Interviewer: The target is a signal transduction histidine kinase dimerisation/phosphoacceptor domain-containing protein.

Target sequence: MKHEFVNPLKPIGYVEPEVLQHEAAVRLFIGRVATLVDELDSAARTVNADSPATARHLRLVSQQMSAMALTALETWPKGPRRS

Starting antibody Fv, numbered sequentially along each chain: VH: EVQLVESGGGLVQPGGSLRLSCAASGFEFFPFKMNWVRQAPGKGLEWVGEINLEFRGYTTHYAESVKGRFTISRDDSKNSLYLQMNSLKTEDTAVYYCARGGWIFKRRPELASGLDPWGQGTTVTVSS VL: DIVMTQTPLSLSVTPGQPASISCKSSQSLVDEDGDTLLNWVLQKPGQSPQRLIYEASNRSSGVPDRFSGSGSGTDFTLKISRVEAEDVGVYYCMQYLSLTTFGQGTKLEIK

Modelled complex:
Amino acid sequence: MKHEFVNPLKPIGYVEPEVLQHEAAVRLFIGRVATLVDELDSAARTVNADSPATARHLRLVSQQMSAMALTALETWPKGPRRS
Amino acid sequence: EVQLVESGGGLVQPGGSLRLSCAASGFEFFPFKMNWVRQAPGKGLEWVGEINLEFRGYTTHYAESVKGRFTISRDDSKNSLYLQMNSLKTEDTAVYYCARGGWIFKRRPELASGLDPWGQGTTVTVSS
Amino acid sequence: DIVMTQTPLSLSVTPGQPASISCKSSQSLVDEDGDTLLNWVLQKPGQSPQRLIYEASNRSSGVPDRFSGSGSGTDFTLKISRVEAEDVGVYYCMQYLSLTTFGQGTKLEIK
Repeated sequence: MKHEFVNPLKPIGYVEPEVLQHEAAVRLFIGRVATLVDELDSAARTVNADSPATARHLRLVSQQMSAMALTALETWPKGPRRS
Repeated sequence: EVQLVESGGGLVQPGGSLRLSCAASGFEFFPFKMNWVRQAPGKGLEWVGEINLEFRGYTTHYAESVKGRFTISRDDSKNSLYLQMNSLKTEDTAVYYCARGGWIFKRRPELASGLDPWGQGTTVTVSS
Repeated sequence: DIVMTQTPLSLSVTPGQPASISCKSSQSLVDEDGDTLLNWVLQKPGQSPQRLIYEASNRSSGVPDRFSGSGSGTDFTLKISRVEAEDVGVYYCMQYLSLTTFGQGTKLEIK
């Protein structure tokens, strides 16, 4: 049952509700990670003069989080958007 | 293929209004800032404005020449960018391009650098 | 506003010869992370602009290696090692540190 069936009652470009829910979840996740990245980068800038080593560690964590977000965006299942 | 396609250009009288659209395809639209850039006949490129992401409040910035008259919006569910132009002047005559802005994470610097790709442009002519 | 100034505004080059375009910004384009936020854009006759160089020195995908960018701070250079006929058009530098602004453009012609 993995063969795609064209449903004549659904117009071309129709997207199943489950696909829309997954896309919304990806957008929410990316947005929350981006907010945390912004906070980490801001903290790194704030402490840079007094503690350069701490600033470097905060930037490293920020970069790792950004990499995770990119991976999630590239590998999460994408439903059909249009035929 | 990553693609941007502008539409909605045309001839309009001074003081009139016009709404431009930009349809995006071939990439995830929502994590990019988006820009409008224009080019008057025989002139160079002029940045018109930008719109940020949903989670940054869709904040916008405009060139002084259009501030208060132009409004940028986006619809992430339709992968579309819009430019509402009001109180048009003859000096607004130009080809209007949409251009993908920067991806918000520096992890991918080619994506983060922005203004790539550009659409084909749509022509707006403001004359009596 | 960051002002971008290009020189020359027009350049005529024999095919196979090098070309060099200068761009100066009114303030440093280096951000807090040490990245230089300068792009070079080419608009060929009758075409939309296309990005050539990002972050001052990196070629965008698909751009021939005869194009190179250099510079930092406020002074930037785009070089074409051997100009070809397809390179004709207008070259713009642009900054994206604070909003976005373009240089005036440099028109490259074949003589």

Designer: All structures and binding effects here are computed predictions rather than measurements.

Interviewer: The first round changes VH glutamate 28 to aspartate and phenylalanine 30 to glutamine, in CDR-H1. Are they worth keeping?

Designer: No, predicted binding declines sharply, so the start remains the reference. There, VH Glu28 pairs with target Lys78, and VH Phe30 rests against target Arg27, Ile30 and Leu73. The variant cannot be placed reliably, and neither edit can be blamed alone.

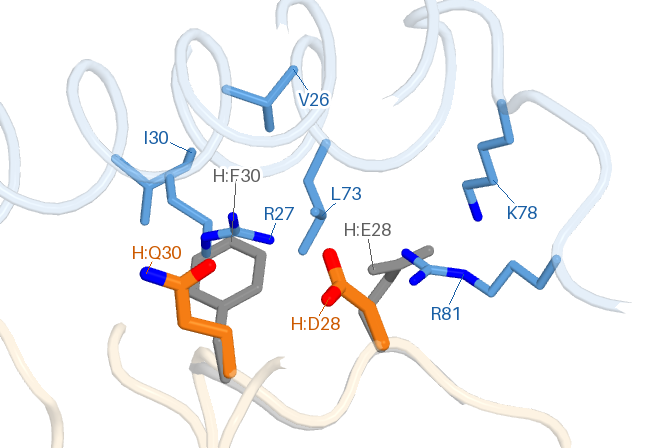
VH glutamate 28 to aspartate and phenylalanine 30 to glutamine, overlaid on the starting pose, with old side chains gray, new ones orange and target residues, including Ile30 and Lys78, blue. These views use one predicted model apiece and draw its polar contacts as dashes; the discussion ignores those that don't recur across predictions.

Interviewer: Do VH phenylalanine 55 to tyrosine and arginine 56 to lysine, in CDR-H2, favour or disfavour binding?

Designer: They strongly favour predicted binding, and this becomes the reference. VH Tyr55 keeps the contacts with target Gly31 and Ala34, adds Thr35 and hydrogen-bonds to Asp38. VH Lys56 preserves arginine's salt bridge to that aspartate. The added hydroxyl plausibly helps, though the edits come together.

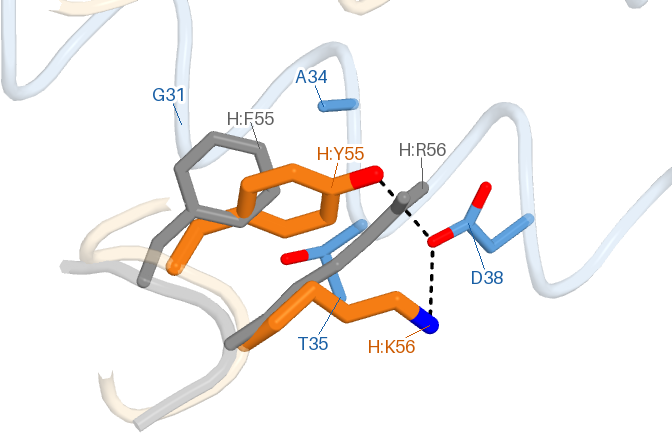
VH phenylalanine 55 to tyrosine and arginine 56 to lysine, with target Thr35 and Asp38.

Interviewer: What do VH tyrosine 55 to tryptophan and, in CDR-H3, isoleucine 104 to glutamate do to affinity?

Designer: They lower predicted affinity greatly. VH Trp55 reaches target Ile30 but loses Thr35 and the hydrogen bond to Asp38. VH Glu104 still touches target Ala34 while bringing negative charge near Asp38. Either could be costly.

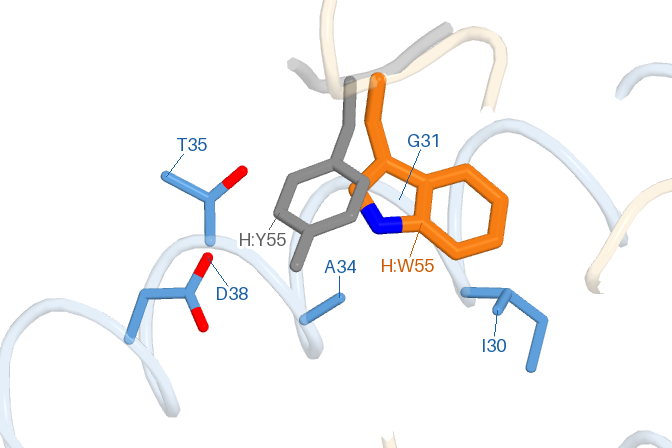
VH tyrosine 55 to tryptophan, with target Ile30, Ala34 and Asp38.

Interviewer: Before I order VH phenylalanine 105 to leucine, in CDR-H3, does it hurt binding?

Designer: Yes, modelled binding suffers badly. The ring spans target Ala34, Val37, Ser66 and Ala69, whereas leucine retains only Val37. These small helical residues probably need a broad side chain to cover them.

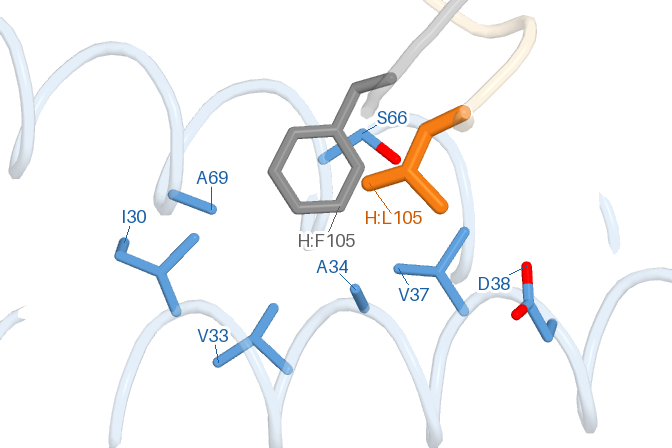
VH phenylalanine 105 to leucine, with target Ala34, Val37, Ser66 and Ala69.

Interviewer: Would you keep or drop VH glutamate 28 to tryptophan, tryptophan 103 to glutamine and isoleucine 104 to tryptophan?

Designer: Either way, predicted binding hardly shifts, so the reference stays. VH Glu28 has no stable contact in the reference, while Trp28 meets target Glu23, Val26, Leu73 and Lys78. VH Trp104 adds target Val37 and a hydrogen bond to Asp38, but VH Gln103 nearly lets go of target Leu70 and Leu73. Gains and losses may cancel.

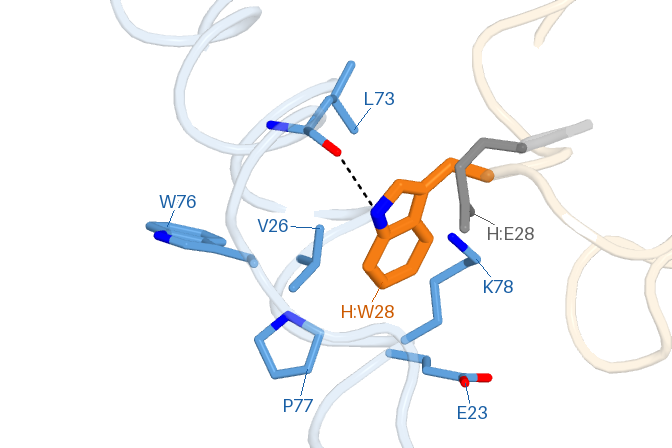
VH glutamate 28 to tryptophan, with target Glu23, Val26, Leu73 and Lys78.

Interviewer: Would VH phenylalanine 30 to glutamine with arginine 108 to tryptophan be worth adopting?

Designer: No, computed binding declines steeply. VH Gln30 keeps target Arg27 but loses the hydrophobic Ile30 and Leu73. In CDR-H3, VH Trp108 trades a salt bridge with target Glu74 for contact with Ser66 and Ala67. This round cannot separate their effects.

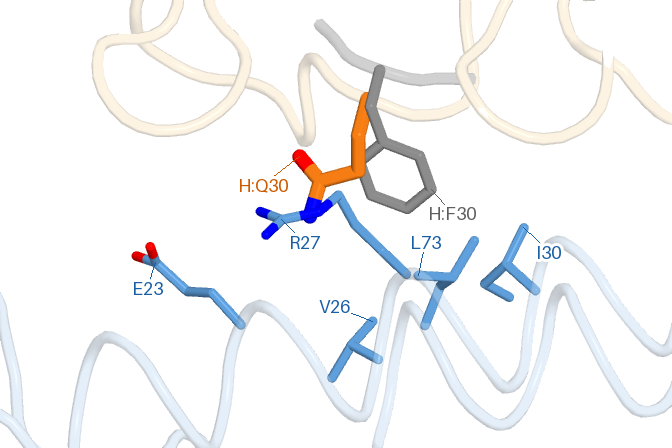
VH phenylalanine 30 to glutamine, with target Arg27, Ile30 and Leu73.

Interviewer: Do VH tyrosine 55 to alanine, lysine 56 to asparagine and phenylalanine 105 to arginine favour binding?

Designer: They heavily disfavour it in the prediction. No dependable pose emerges, but the edits remove two contacting rings and both side chains bonded to target Asp38, a likely explanation.

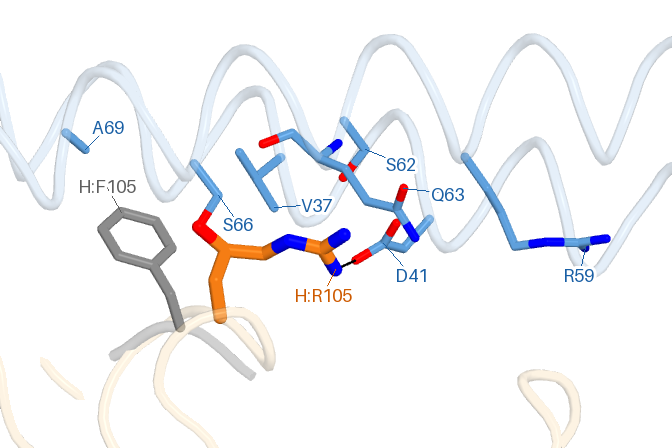
VH phenylalanine 105 to arginine, with target Val37, Ser66 and Ala69.

Interviewer: What does VH phenylalanine 30 to isoleucine do to affinity?

Designer: It lowers predicted affinity a great deal. The new side chain keeps target Arg27 and Ile30 and gains Val26, but misses Leu73. VH Tyr55 also loses target Thr35. Hydrophobicity alone seems insufficient without the ring's shape and reach.

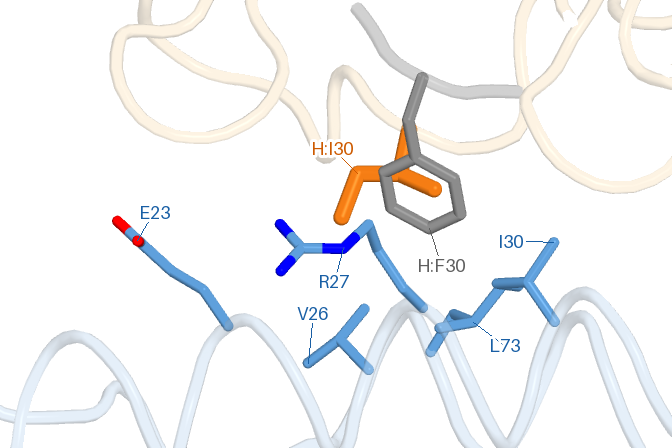
VH phenylalanine 30 to isoleucine, with target Val26, Arg27, Ile30 and Leu73.

Interviewer: Would VH glutamate 28 to lysine with VL aspartate 33 to tyrosine hurt binding?

Designer: Yes, predicted binding suffers. VH Lys28 gains a contact with target Leu73. In CDR-L1, VL Asp33 only grazes target Arg45, and its replacement lies against Arg59 instead. VH Phe105 loses target Val37, but these contacts don't clearly explain the decline.

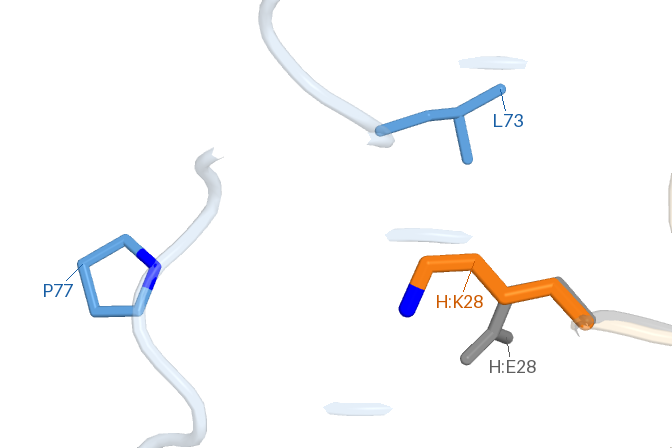
VH glutamate 28 to lysine, with target Leu73 and Pro77.

Interviewer: Keep or drop VH phenylalanine 30 to alanine, isoleucine 104 to proline and arginine 107 to glutamate?

Designer: Drop them; expected binding is far weaker. In the reference, VH Ile104 and Arg107 touch target Ala34 and Ala67 respectively. The variant's placement is uncertain, so losing the ring, constraining CDR-H3 and reversing a charge are all possible causes.

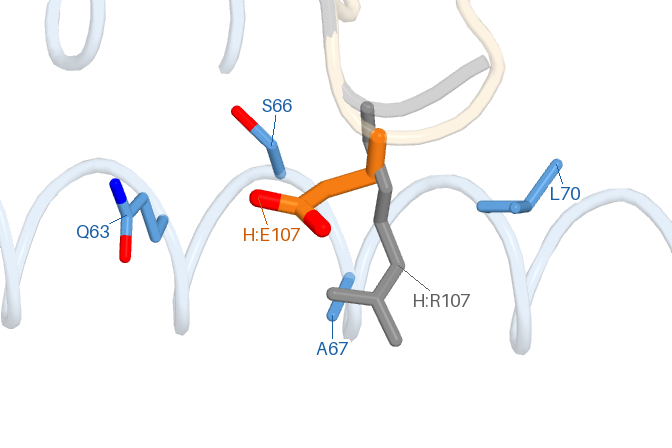
VH arginine 107 to glutamate, with target Gln63, Ser66 and Ala67.

Interviewer: Would VH tyrosine 55 to leucine be worth keeping on its own?

Designer: No, predicted binding falls sharply. There is no trustworthy pose to inspect, but leucine lacks both the ring that covers target Gly31 and Ala34 and the hydroxyl that can bond to Asp38.

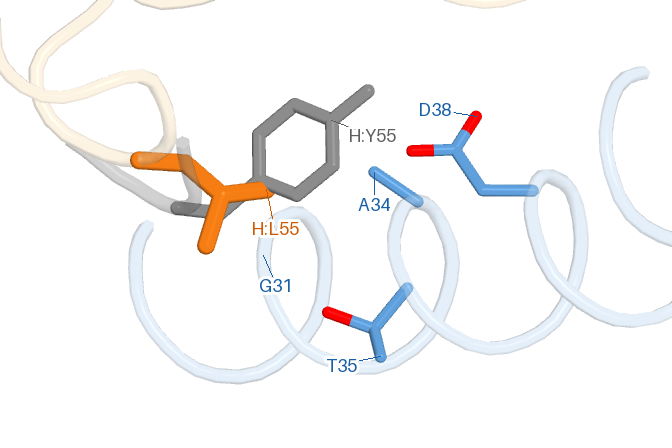
VH tyrosine 55 to leucine, with target Gly31, Ala34 and Asp38.

Interviewer: Does VH phenylalanine 30 to tyrosine favour or disfavour binding?

Designer: It disfavours predicted binding, though less severely than isoleucine. The ring still meets target Arg27 and Ile30, but Leu73 is lost again. A polar hydroxyl may fit poorly in this largely hydrophobic spot.

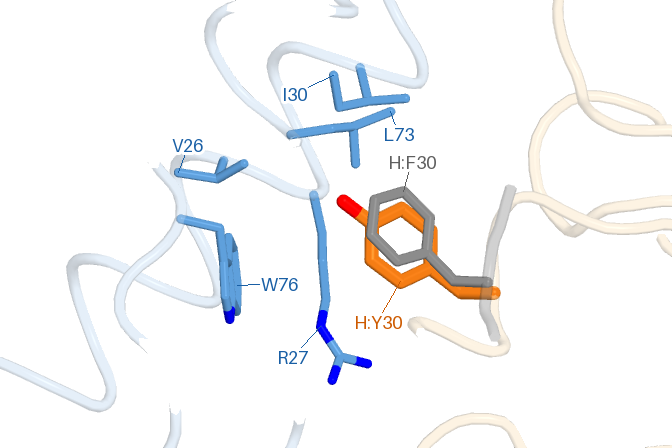
VH phenylalanine 30 to tyrosine, with target Arg27, Ile30 and Leu73.

Interviewer: What does VH arginine 108 to tyrosine do to affinity?

Designer: It raises predicted affinity and joins the reference. VH Tyr108 gives up the salt bridge to target Glu74, keeps Leu70, adds Ser66 and hydrogen-bonds to the Ala67 backbone. Nearby, VH Arg107 leaves target Ala67 for Arg59 and a salt bridge with Asp41. The benefit may come from both the ring's fit and its neighbour's shift.

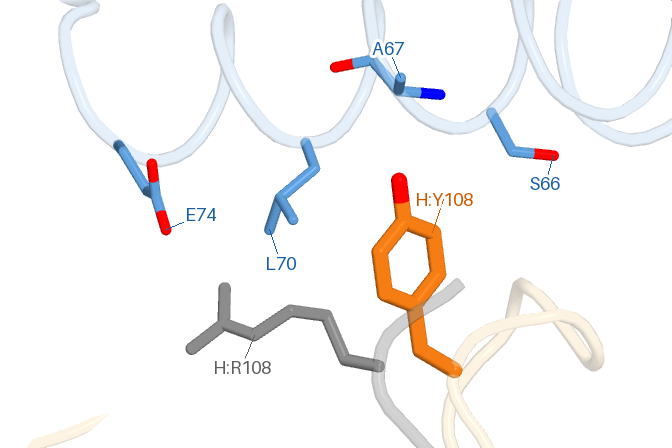
VH arginine 108 to tyrosine, with target Ser66, Ala67, Leu70 and Glu74.

Interviewer: Before I order VH tyrosine 55 to aspartate, phenylalanine 105 to serine and tyrosine 108 to asparagine, do they hurt binding?

Designer: Yes, modelled binding suffers greatly, and the pose is unresolved. Three rings that lie on the target's helices become small polar groups, and VH Asp55 might also repel target Asp38.

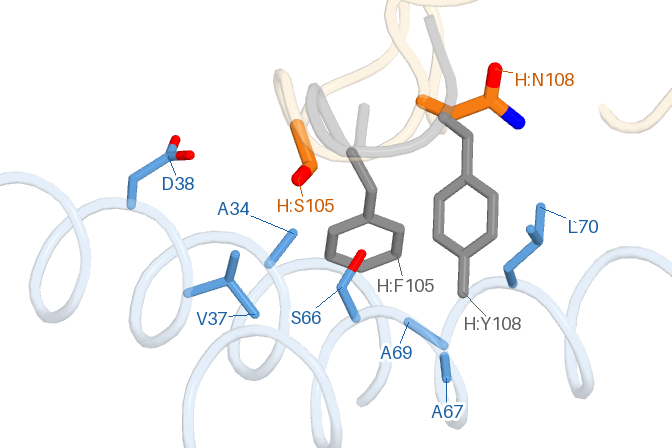
VH phenylalanine 105 to serine and tyrosine 108 to asparagine, with target Val37, Ser66 and Leu70.

Interviewer: Would you keep or drop VH proline 31 to leucine and tryptophan 103 to phenylalanine, with VL serine 98 to aspartate?

Designer: Keep them; predicted binding improves, making this the reference. VH Phe103 holds target Leu70 as tryptophan does. VH Leu31 only brushes target Ile30 and, like proline, Leu73. VL residue 98, in CDR-L3, has no persistent contact either way. Elsewhere, VH Tyr55 adds packing against target Asp38, and VH Phe105 exchanges target Ile30 and Val33 for Leu70. No single edit clearly explains the gain.

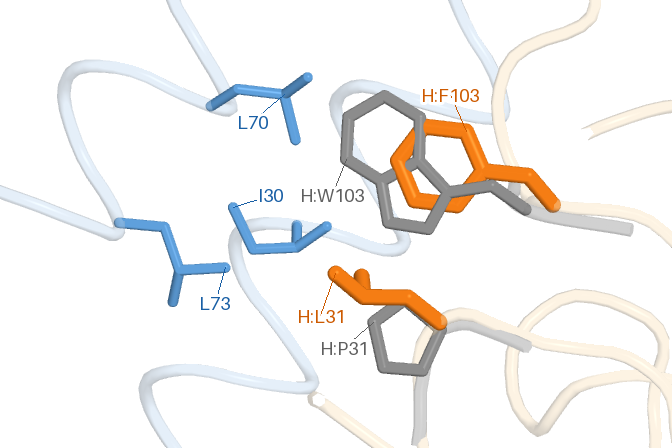
VH tryptophan 103 to phenylalanine and proline 31 to leucine, with target Ile30, Leu70 and Leu73.

Interviewer: Would VH phenylalanine 103 to asparagine be worth adopting?

Designer: No, predicted binding declines. The short polar side chain loses target Leu70, suggesting that this position needs hydrophobic bulk. VL Asp33 also loses its packing against target Arg45.

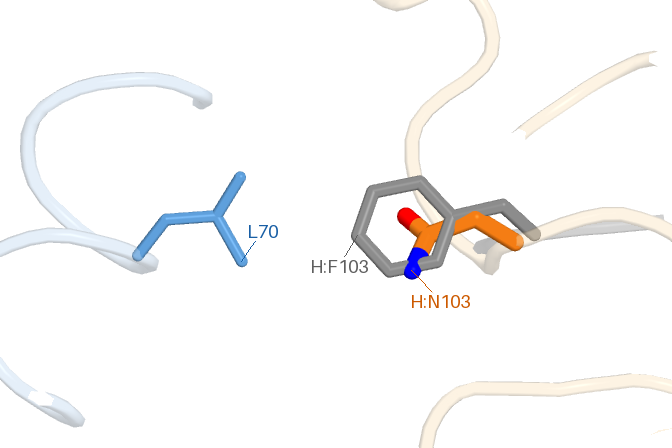
VH phenylalanine 103 to asparagine, with target Leu70.

Interviewer: Which design ranks best overall?

Designer: The current reference, predicted to bind far better than the start. It carries VH Leu31, Tyr55, Lys56, Phe103 and Tyr108, plus VL Asp98.

Its sequence is: VH: EVQLVESGGGLVQPGGSLRLSCAASGFEFFLFKMNWVRQAPGKGLEWVGEINLEYKGYTTHYAESVKGRFTISRDDSKNSLYLQMNSLKTEDTAVYYCARGGFIFKRYPELASGLDPWGQGTTVTVSS VL: DIVMTQTPLSLSVTPGQPASISCKSSQSLVDEDGDTLLNWVLQKPGQSPQRLIYEASNRSSGVPDRFSGSGSGTDFTLKISRVEAEDVGVYYCMQYLDLTTFGQGTKLEIK

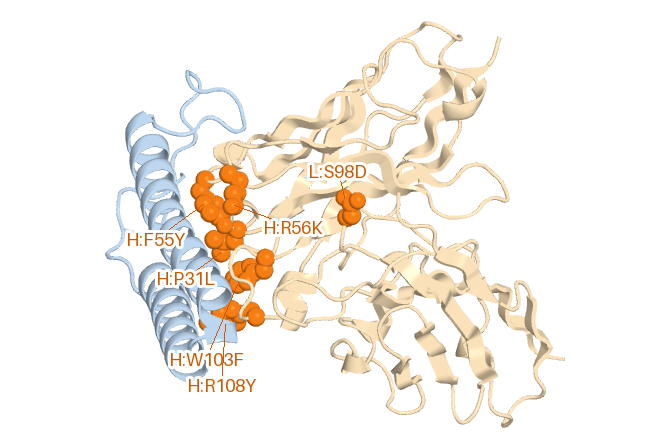
The whole final complex, with the target pale blue, the binder pale orange and side chains that differ from the start as orange spheres.

Interviewer: What does this target want from a binder?

Designer: The predictions favour aromatic rings laid against its helices. Phenylalanine suits VH 30, across target Arg27, Ile30 and Leu73, and VH 105, across target Ala34, Val37, Ser66 and Ala69. Tyrosine suits VH 55, where it can bond to target Asp38. VH Phe103 and Tyr108 cover target Leu70.

Complementary charges surround these rings in the model: VH Lys56 with target Asp38, VH Glu54 with target Arg27, and VL Glu32 and Asp33 with target Arg45, though no round isolates their value. The predictions argue against aliphatic replacements at VH 30, 55 and 105, a hydroxyl on the VH 30 ring, a small polar residue at VH 103 and, less certainly, negative charge beside target Asp38.